# Mutations in a helical minibinder against a DUF615 protein

The binder covers a patch of helix ends and loops on a DUF615 domain-containing protein from a Pseudomonadota bacterium. One side of the patch is rich in aromatic side chains, and the other carries arginine and lysine.

Target sequence (possibly one domain of the protein): MTENISRTQQKRQAKGIEELSHELTELPPADLARLPCDDFLRTEIRLARQLKGGAKKRQIKHIAKELRHQSVDELLTFLAERKGSRLQKDRDTRQLEILRDQIIQDAIDCYNDRVDQFAYFTLESELPSLDHAAKLLPDLPKNEILRAAENFAATRKPNYSREIFRILKASADKKKFSNDHEE

Starting binder: SNKEEIEEIKEELKSIARKIASIEKDIQQEIQDSDDDEEIEKKSDILSFLFKIIQIIFLILEKLSQ

A model of the two together, with the target as the first chain:
């Protein structure tokens, strides 16, 4: 089992989407033309390829912001198929990390909105990212994830981000076991 | 009148809540910029405390609006 690197570099929990965005800007033009994305996103990625230094970093963050609120499943599949099947474990782990990051971002957005409403904060509404994750992972314990995401948004303690990933991983492992032992 | 005093209290509480939220944003930025796990934990505890305070302010505002 490969240990995840800690700690000081992963503490912000948004690196998965930013790393994906950077990787998309490194695609050769032929691969970018075949990337399963809409024309708007493809143009934003192509723009980042033309930029350097701080401007490129800002464009990559802009792409990451766009990716926070949409499914990246087809993008990850495309990238994994380019690299070959030996990276299937890496693809599955990246998918779960990105799902975690999207759930956290939705929770942070809700948290930031509470002041404008002067309203007691709790995540009682459905999060689009959590609904997406639940479609991919049957029997996902949504309330446990909501409570961890709520606590992360309010305190930024990394243990809550790790808890979300652990819950997603457990559900993903259960799905894989069930598929292998049908009926 | 009591009604006018309640509205003044509500506005003061809103002002305090905005100041607390501003402090929260500063601490969140400091956490994002930090490489020190102990510093992050200390600041996260401060965020937890501020969160509890601002939540109480919002509950009071809700009650005063009934």
């Amino acid at each position: 089992m490969t240990e995840n690197i800690s700690r000081t570099q992963q503490k912000r929990q948004a690196k998965g989407i930013e790393e994906l965005s950077h990787e998309l800007t490194e695609l050769p033009p032929a691969d970018l033309a075949r990337l399963p994305c809409d024309d708007f996103l493809r143009t934003e990625i192509r723009l980042a390829r033309q930029l350097k230094g701080g401007a490129k970093k800002r464009q990559i963050k802009h792409i990451a912001k766009e990716l926070r609120h949409q499914s990246v499943d087809e993008l990850l599949t495309f990238l994994a198929e380019r690299k070959g099947s030996r990276l299937q474990k890496d693809r599955d782990t990246r998918q779960l990390e990105i799902l975690r990051d999207q759930i956290i971002q939705d929770a942070i957005d809700c948290y930031n909105d509470r002041v404008d409403q002067f309203a007691y904060f709790t995540l009682e509404s459905e999060l689009p990212s959590l609904d997406h994750a639940a479609k991919l992972l049957p029997d996902l314990p949504k309330n446990e994830i909501l409570r961890a995401a709520e606590n992360f948004a309010a305190t930024r303690k990394p243990n809550y981000s790790r808890e979300i990933f652990r819950i997603l991983k457990a559900s993903a492992d259960k799905k894989k076991f069930s598929n292998d032992h049908e009926e | 009148s009591n009604k006018e005093e309640i509205e003044e209290i509500k506005e003061e509480l809103k002002s305090i809540a905005r100041k607390i939220a501003s402090i929260e944003k500063d601490i969140q930025q400091e956490i994002q910029d930090s490489d020190d796990d102990e510093e992050i934990e200390k600041k996260s505890d401060i965020l937890s405390f501020l969160f509890k305070i601002i939540q109480i302010i919002f509950l009071i505002l809700e009650k005063l609006s009934q």

All structures and outcomes here come from computation, and none has been checked by experiment.

The binder has 66 residues in two helices, so every residue numbered above 100 is the target's. On the target, Y111, R114 and V115 lie in a helix leading to the aromatic loop, F118 to F121. The helical A154, T155 and P158 flank a basic loop, R156 and K157. Each candidate makes two binder mutations in the incumbent, the best design so far, so neither mutation can be judged alone.

## The aromatic and basic loops

Candidate 1 makes S34W and F58M, and predicted affinity falls steeply. In the binder's connecting loop, S34 forms a backbone hydrogen bond to target R12, while F58 in helix 2 lies against F118, A119 and Y120. The variant has no reliable pose, but flexible methionine may be a poor substitute for a flat ring there.

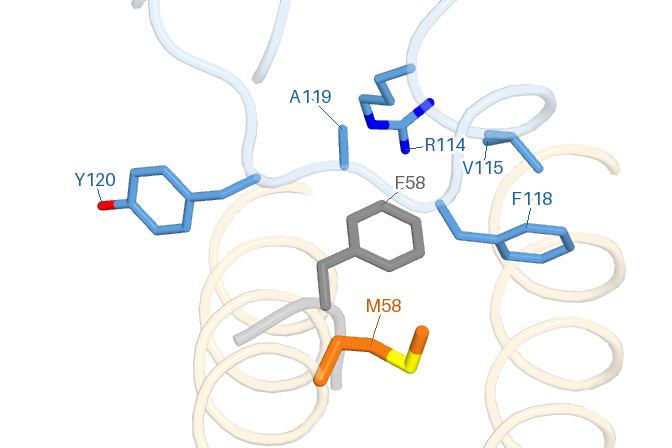
F58M laid onto the earlier pose beside target F118, A119 and Y120, with the old side chain gray, the new one orange and target residues blue. Dashes in these pictures mark polar contacts in a single prediction; the text goes by what most predictions agree on, which may be fewer bonds.

Candidate 2, with I31R and S44D, is predicted to be very harmful. I31 in helix 1 rests on R156, and S44 in helix 2 hydrogen-bonds to the T155 backbone and touches K157. The variant cannot be placed with confidence. Arginine could repel R156, and aspartate cannot donate a hydrogen bond as serine does.

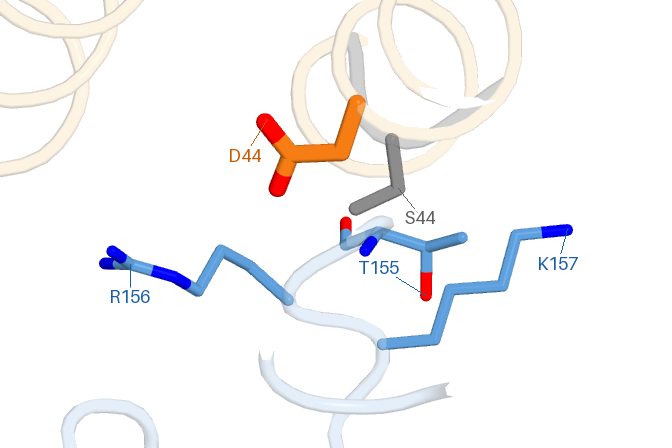
S44D laid onto the earlier pose beside target T155, R156 and K157.

## Around Y111 and the aromatic loop

With I40L and F51H, both in helix 2, candidate 3 sees predicted affinity rise. I40 only grazes target R12, whereas L40 settles against P158. F51 lies against Y111, F121 and A154; H51 gives up F121 but adds a hydrogen bond to Y111. Histidine plausibly suits tyrosine by offering both a ring and a polar partner. This becomes the incumbent.

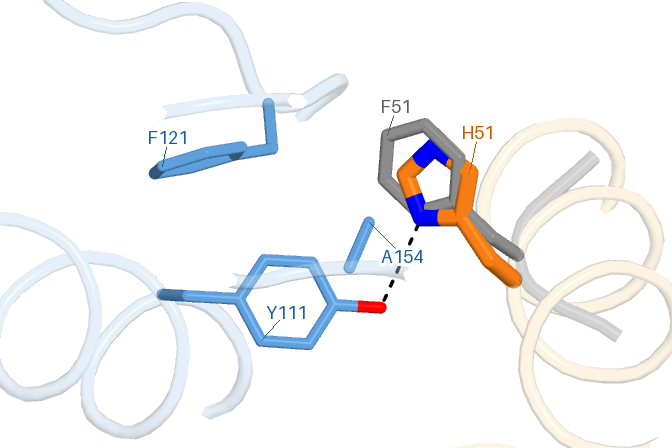
F51H with target Y111, F121 and A154.

Candidate 4 introduces K25W and L59G, and predicted affinity drops sharply. K25 in helix 1 touches N112, and L59 in helix 2 covers Y120. No dependable pose emerges, though glycine removes the side chain that meets Y120 and tends to loosen a helix.

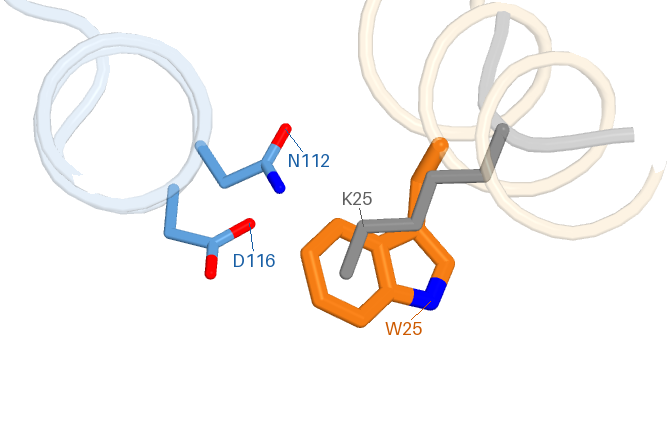
K25W with target N112 and D116.

D45E and F58I, in candidate 5, are predicted to be strongly harmful. In helix 2, E45 keeps the salt bridge that D45 makes with K157. I58 retains the aromatic loop but loses F58's reach to R114 and V115. Binder K25 gains a salt bridge to D116, while E24 loses one to R114 and S44 switches from the T155 backbone to that of R156. The shorter, branched isoleucine is a likely culprit.

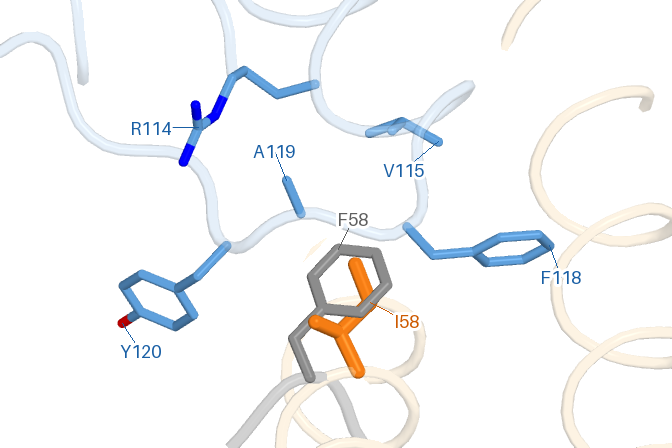
F58I with target R114, V115, F118, A119 and Y120.

Candidate 6 carries E24M and Q55D, and the fall in predicted affinity is large. In helix 1, M24 still touches Y111 but loses E24's hydrogen bond to it and the salt bridge to R114. In helix 2, Q55 lies along Y120 and F121 and bonds to the F121 backbone; the shorter D55 keeps only Y120. Losing these polar anchors probably explains the result.

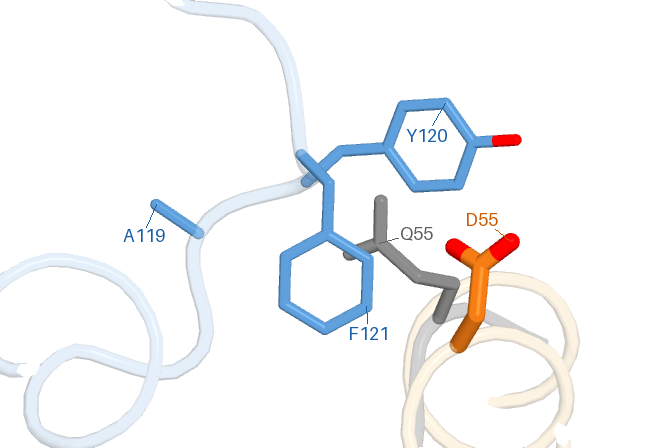
Q55D with target A119, Y120 and F121.

## The face of helix 1

For A21Q and Q28E, candidate 7, predicted affinity falls a long way. A21 sits against V115, and Q28 lies on R156 and hydrogen-bonds to it. Glutamine may crowd a spot that fits alanine, but without a trustworthy pose the cause stays open.

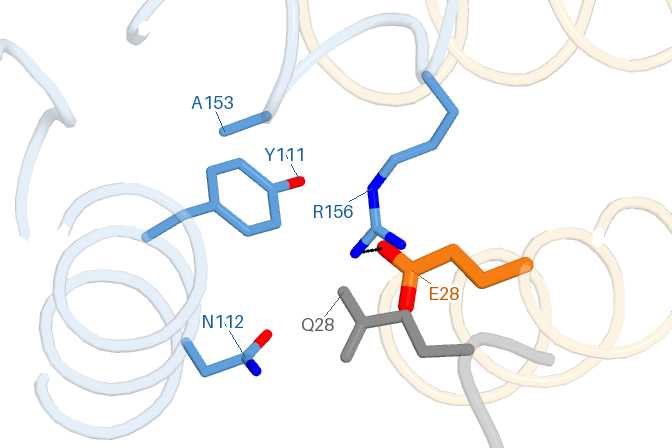
Q28E with target Y111, N112, A153 and R156.

Candidate 8 combines A17V and S48A and is predicted to be helpful. V17 touches F118 as alanine does, and A48 in helix 2, like serine, only brushes A154 and T155. The pose shifts, separating binder A21 from V115, and E24 and I54 from R114. The contacts do not explain the gain, although valine offers F118 more nonpolar surface and alanine favors a helix. Both mutations are carried forward.

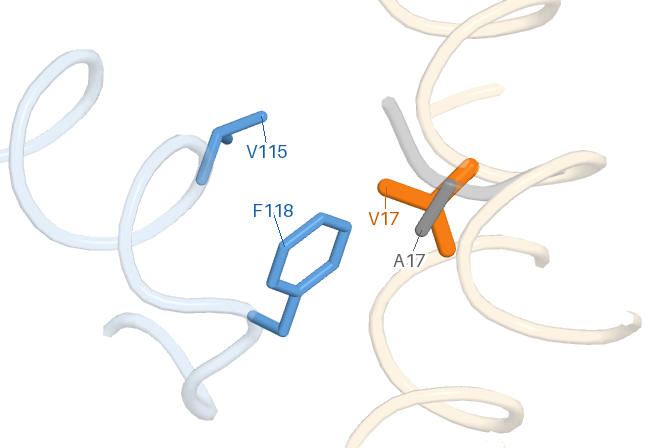
A17V with target V115 and F118.

Predicted affinity rises when candidate 9 adds E24Q and K52N. Q24 preserves the hydrogen bond to Y111, and with the R114 salt bridge already gone, the charge may be dispensable. Position 52 in helix 2 has no steady target contact either way. The gain has no evident source in the contacts, and this is the new incumbent.

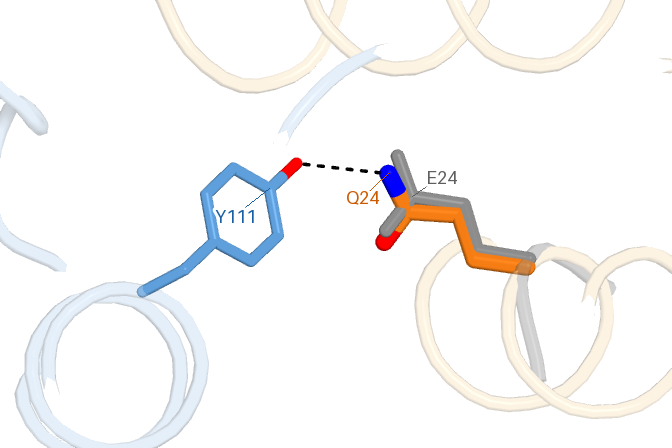
E24Q with target Y111.

## From the basic loop across to F118

Candidate 10 brings I31Y and L47W, and predicted affinity falls. Where I31 now barely meets R156, Y31 bonds to its backbone and touches P158. W47 in helix 2 extends leucine's contact with T155 and R156 to Y111 and A154. However, the pose shifts: binder L40 leaves P158, Q28 stops resting on R156, and S44 loses its T155 bond. The large rings appear to displace existing contacts as they add their own.

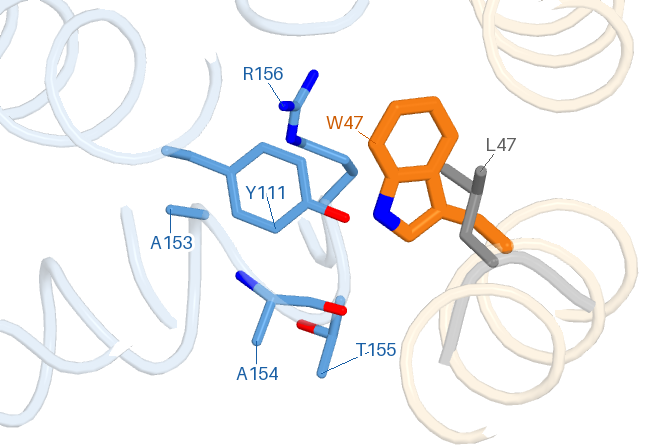
L47W with target Y111, A153, A154, T155 and R156.

I31E and F58L make up candidate 11, predicted to be severely harmful. I31 only skims R156, while F58 spans V115, F118, A119 and Y120. The variant's pose is too uncertain to read. As with methionine and isoleucine, losing the ring at 58 is a plausible cause.

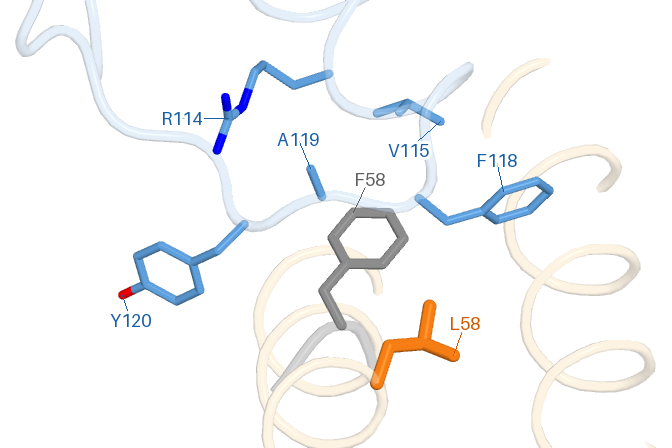
F58L laid onto the earlier pose beside target R114, V115, F118, A119 and Y120.

Candidate 12, with D35Q and S44Q, lowers predicted affinity. D35 in the connecting loop has no steady partner at this stage, and Q35 just grazes target A14. Q44 bonds to the backbone of R156 instead of T155. The pose shifts, and despite new contacts elsewhere, binder Q28 loses its R156 hydrogen bond and L40 leaves P158. Glutamine may be too long for serine's place.

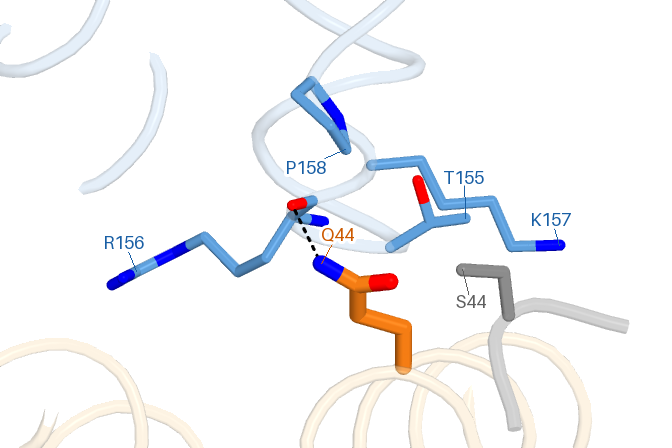
S44Q with target T155, R156, K157 and P158.

## The binder's turn and the rim of the site

The pair D33E and E38K, candidate 13, is predicted to be harmless, with affinity about level. These positions flank the connecting loop and make no steady target contact before or after, which probably explains why even a charge reversal is tolerated. The incumbent stays.

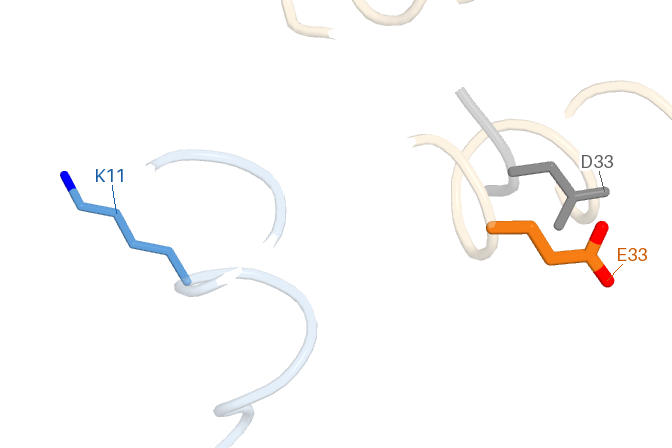
D33E with target K11.

Candidate 14 makes K14L and L40F, and predicted affinity plunges. Binder L14 in helix 1 still meets F118, and F40 still meets P158. Nearby, binder V17 moves from F118 to V115, F58 loses V115, and Q24 gains a hydrogen bond to R114. These modest changes do not account for so large a loss.

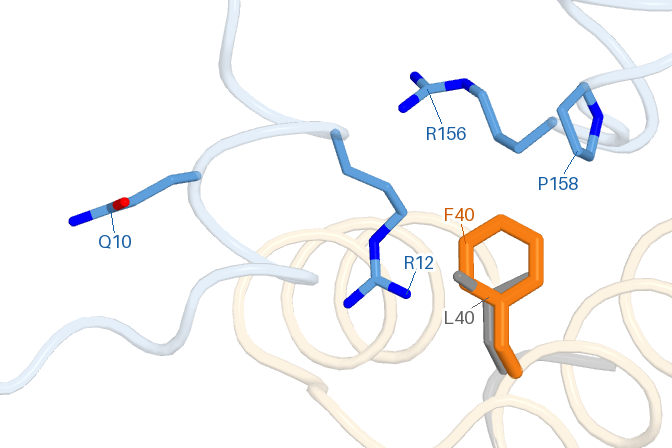
L40F with target Q10, R12, R156 and P158.

## Along T155 and R156

Q28E and S44L, in candidate 15, are predicted to be harmful. E28 turns the hydrogen bond with R156 into a salt bridge. L44 touches R156 and K157 but cannot bond to the T155 backbone, and binder L40 and L47 lose P158 and T155 respectively. A larger residue at 44 again seems to unsettle its neighbors, and the salt bridge does not rescue the pair.

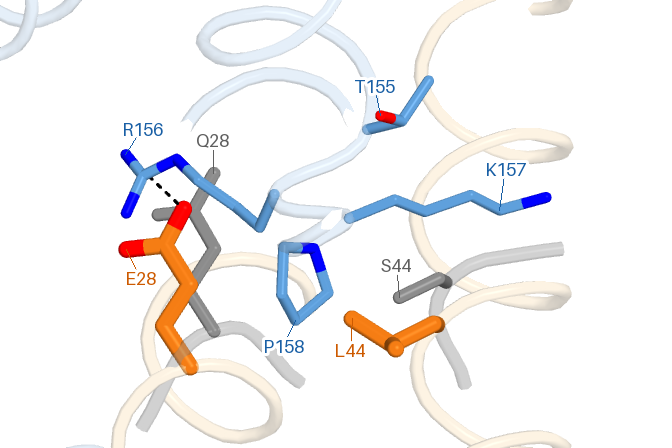
S44L and Q28E with target T155, R156, K157 and P158.

Under A48F and L61K, candidate 16, predicted affinity declines. Both helix 2 positions go from glancing to firmer contact: F48 lies on T155, and K61 lies on F118 and bonds to its backbone. The contacts leave the decline unexplained, though crowding at 48 or partly burying a charge at 61 could contribute.

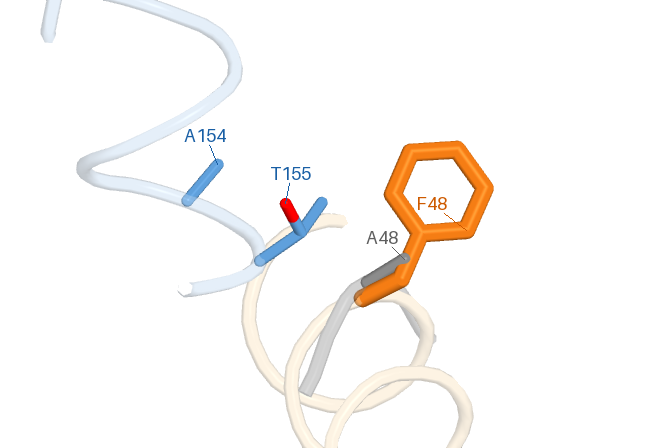
A48F with target A154 and T155.

Candidate 17 has D37Y and L47F, and predicted affinity holds about steady. Position 37 in helix 2 makes no lasting target contact. F47 adds Y111 and A154 to leucine's contacts, and binder A48 gains T155 and H51 gains F121, but S44 loses its T155 bond. Gains and losses may cancel, and the incumbent stands.

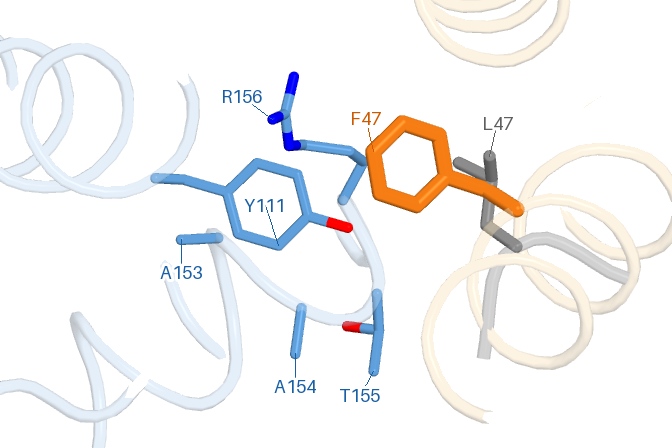
L47F with target Y111, A153, A154, T155 and R156.

## What the target wants from a binder

The best design is candidate 9, carrying A17V, E24Q, I40L, S48A, F51H and K52N. Its modelled interface is confident, and its predicted affinity is far above that of the start.

Final binder: SNKEEIEEIKEELKSIVRKIASIQKDIQQEIQDSDDDEELEKKSDILAFLHNIIQIIFLILEKLSQ

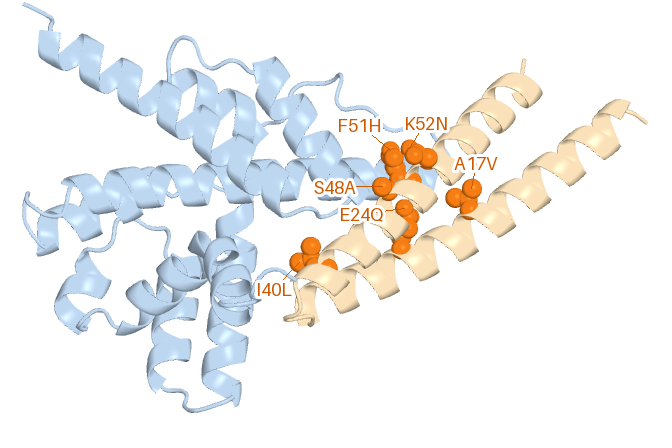
The whole final complex, with the target pale blue, the binder pale orange and side chains that differ from the start as orange spheres.

At the aromatic loop, the predictions favor phenylalanine at binder position 58, where every candidate with a replacement fares far worse. Binder K14, V17 and R18 cover F118, L59 covers Y120, and Q55 supplies an amide long enough to reach the F121 backbone. Y111 appears to want hydrogen-bonding partners, here Q24 and H51.

At the basic loop, the predictions favor a small serine at 44, an acid at 45 for K157, glutamine at 28 for R156, and leucine at 40 for P158. Leucine suffices at 47, where phenylalanine is also tolerated, and alanine suits 48. Positions 33, 37 and 38 appear permissive.

Within the limits of paired mutations, the predictions argue against removing the ring at 58, enlarging 44 or 48, putting a charge or a ring at 31, and giving up the hydrogen bonds at 24 and 55. Added bulk can create contacts on this surface without raising predicted affinity.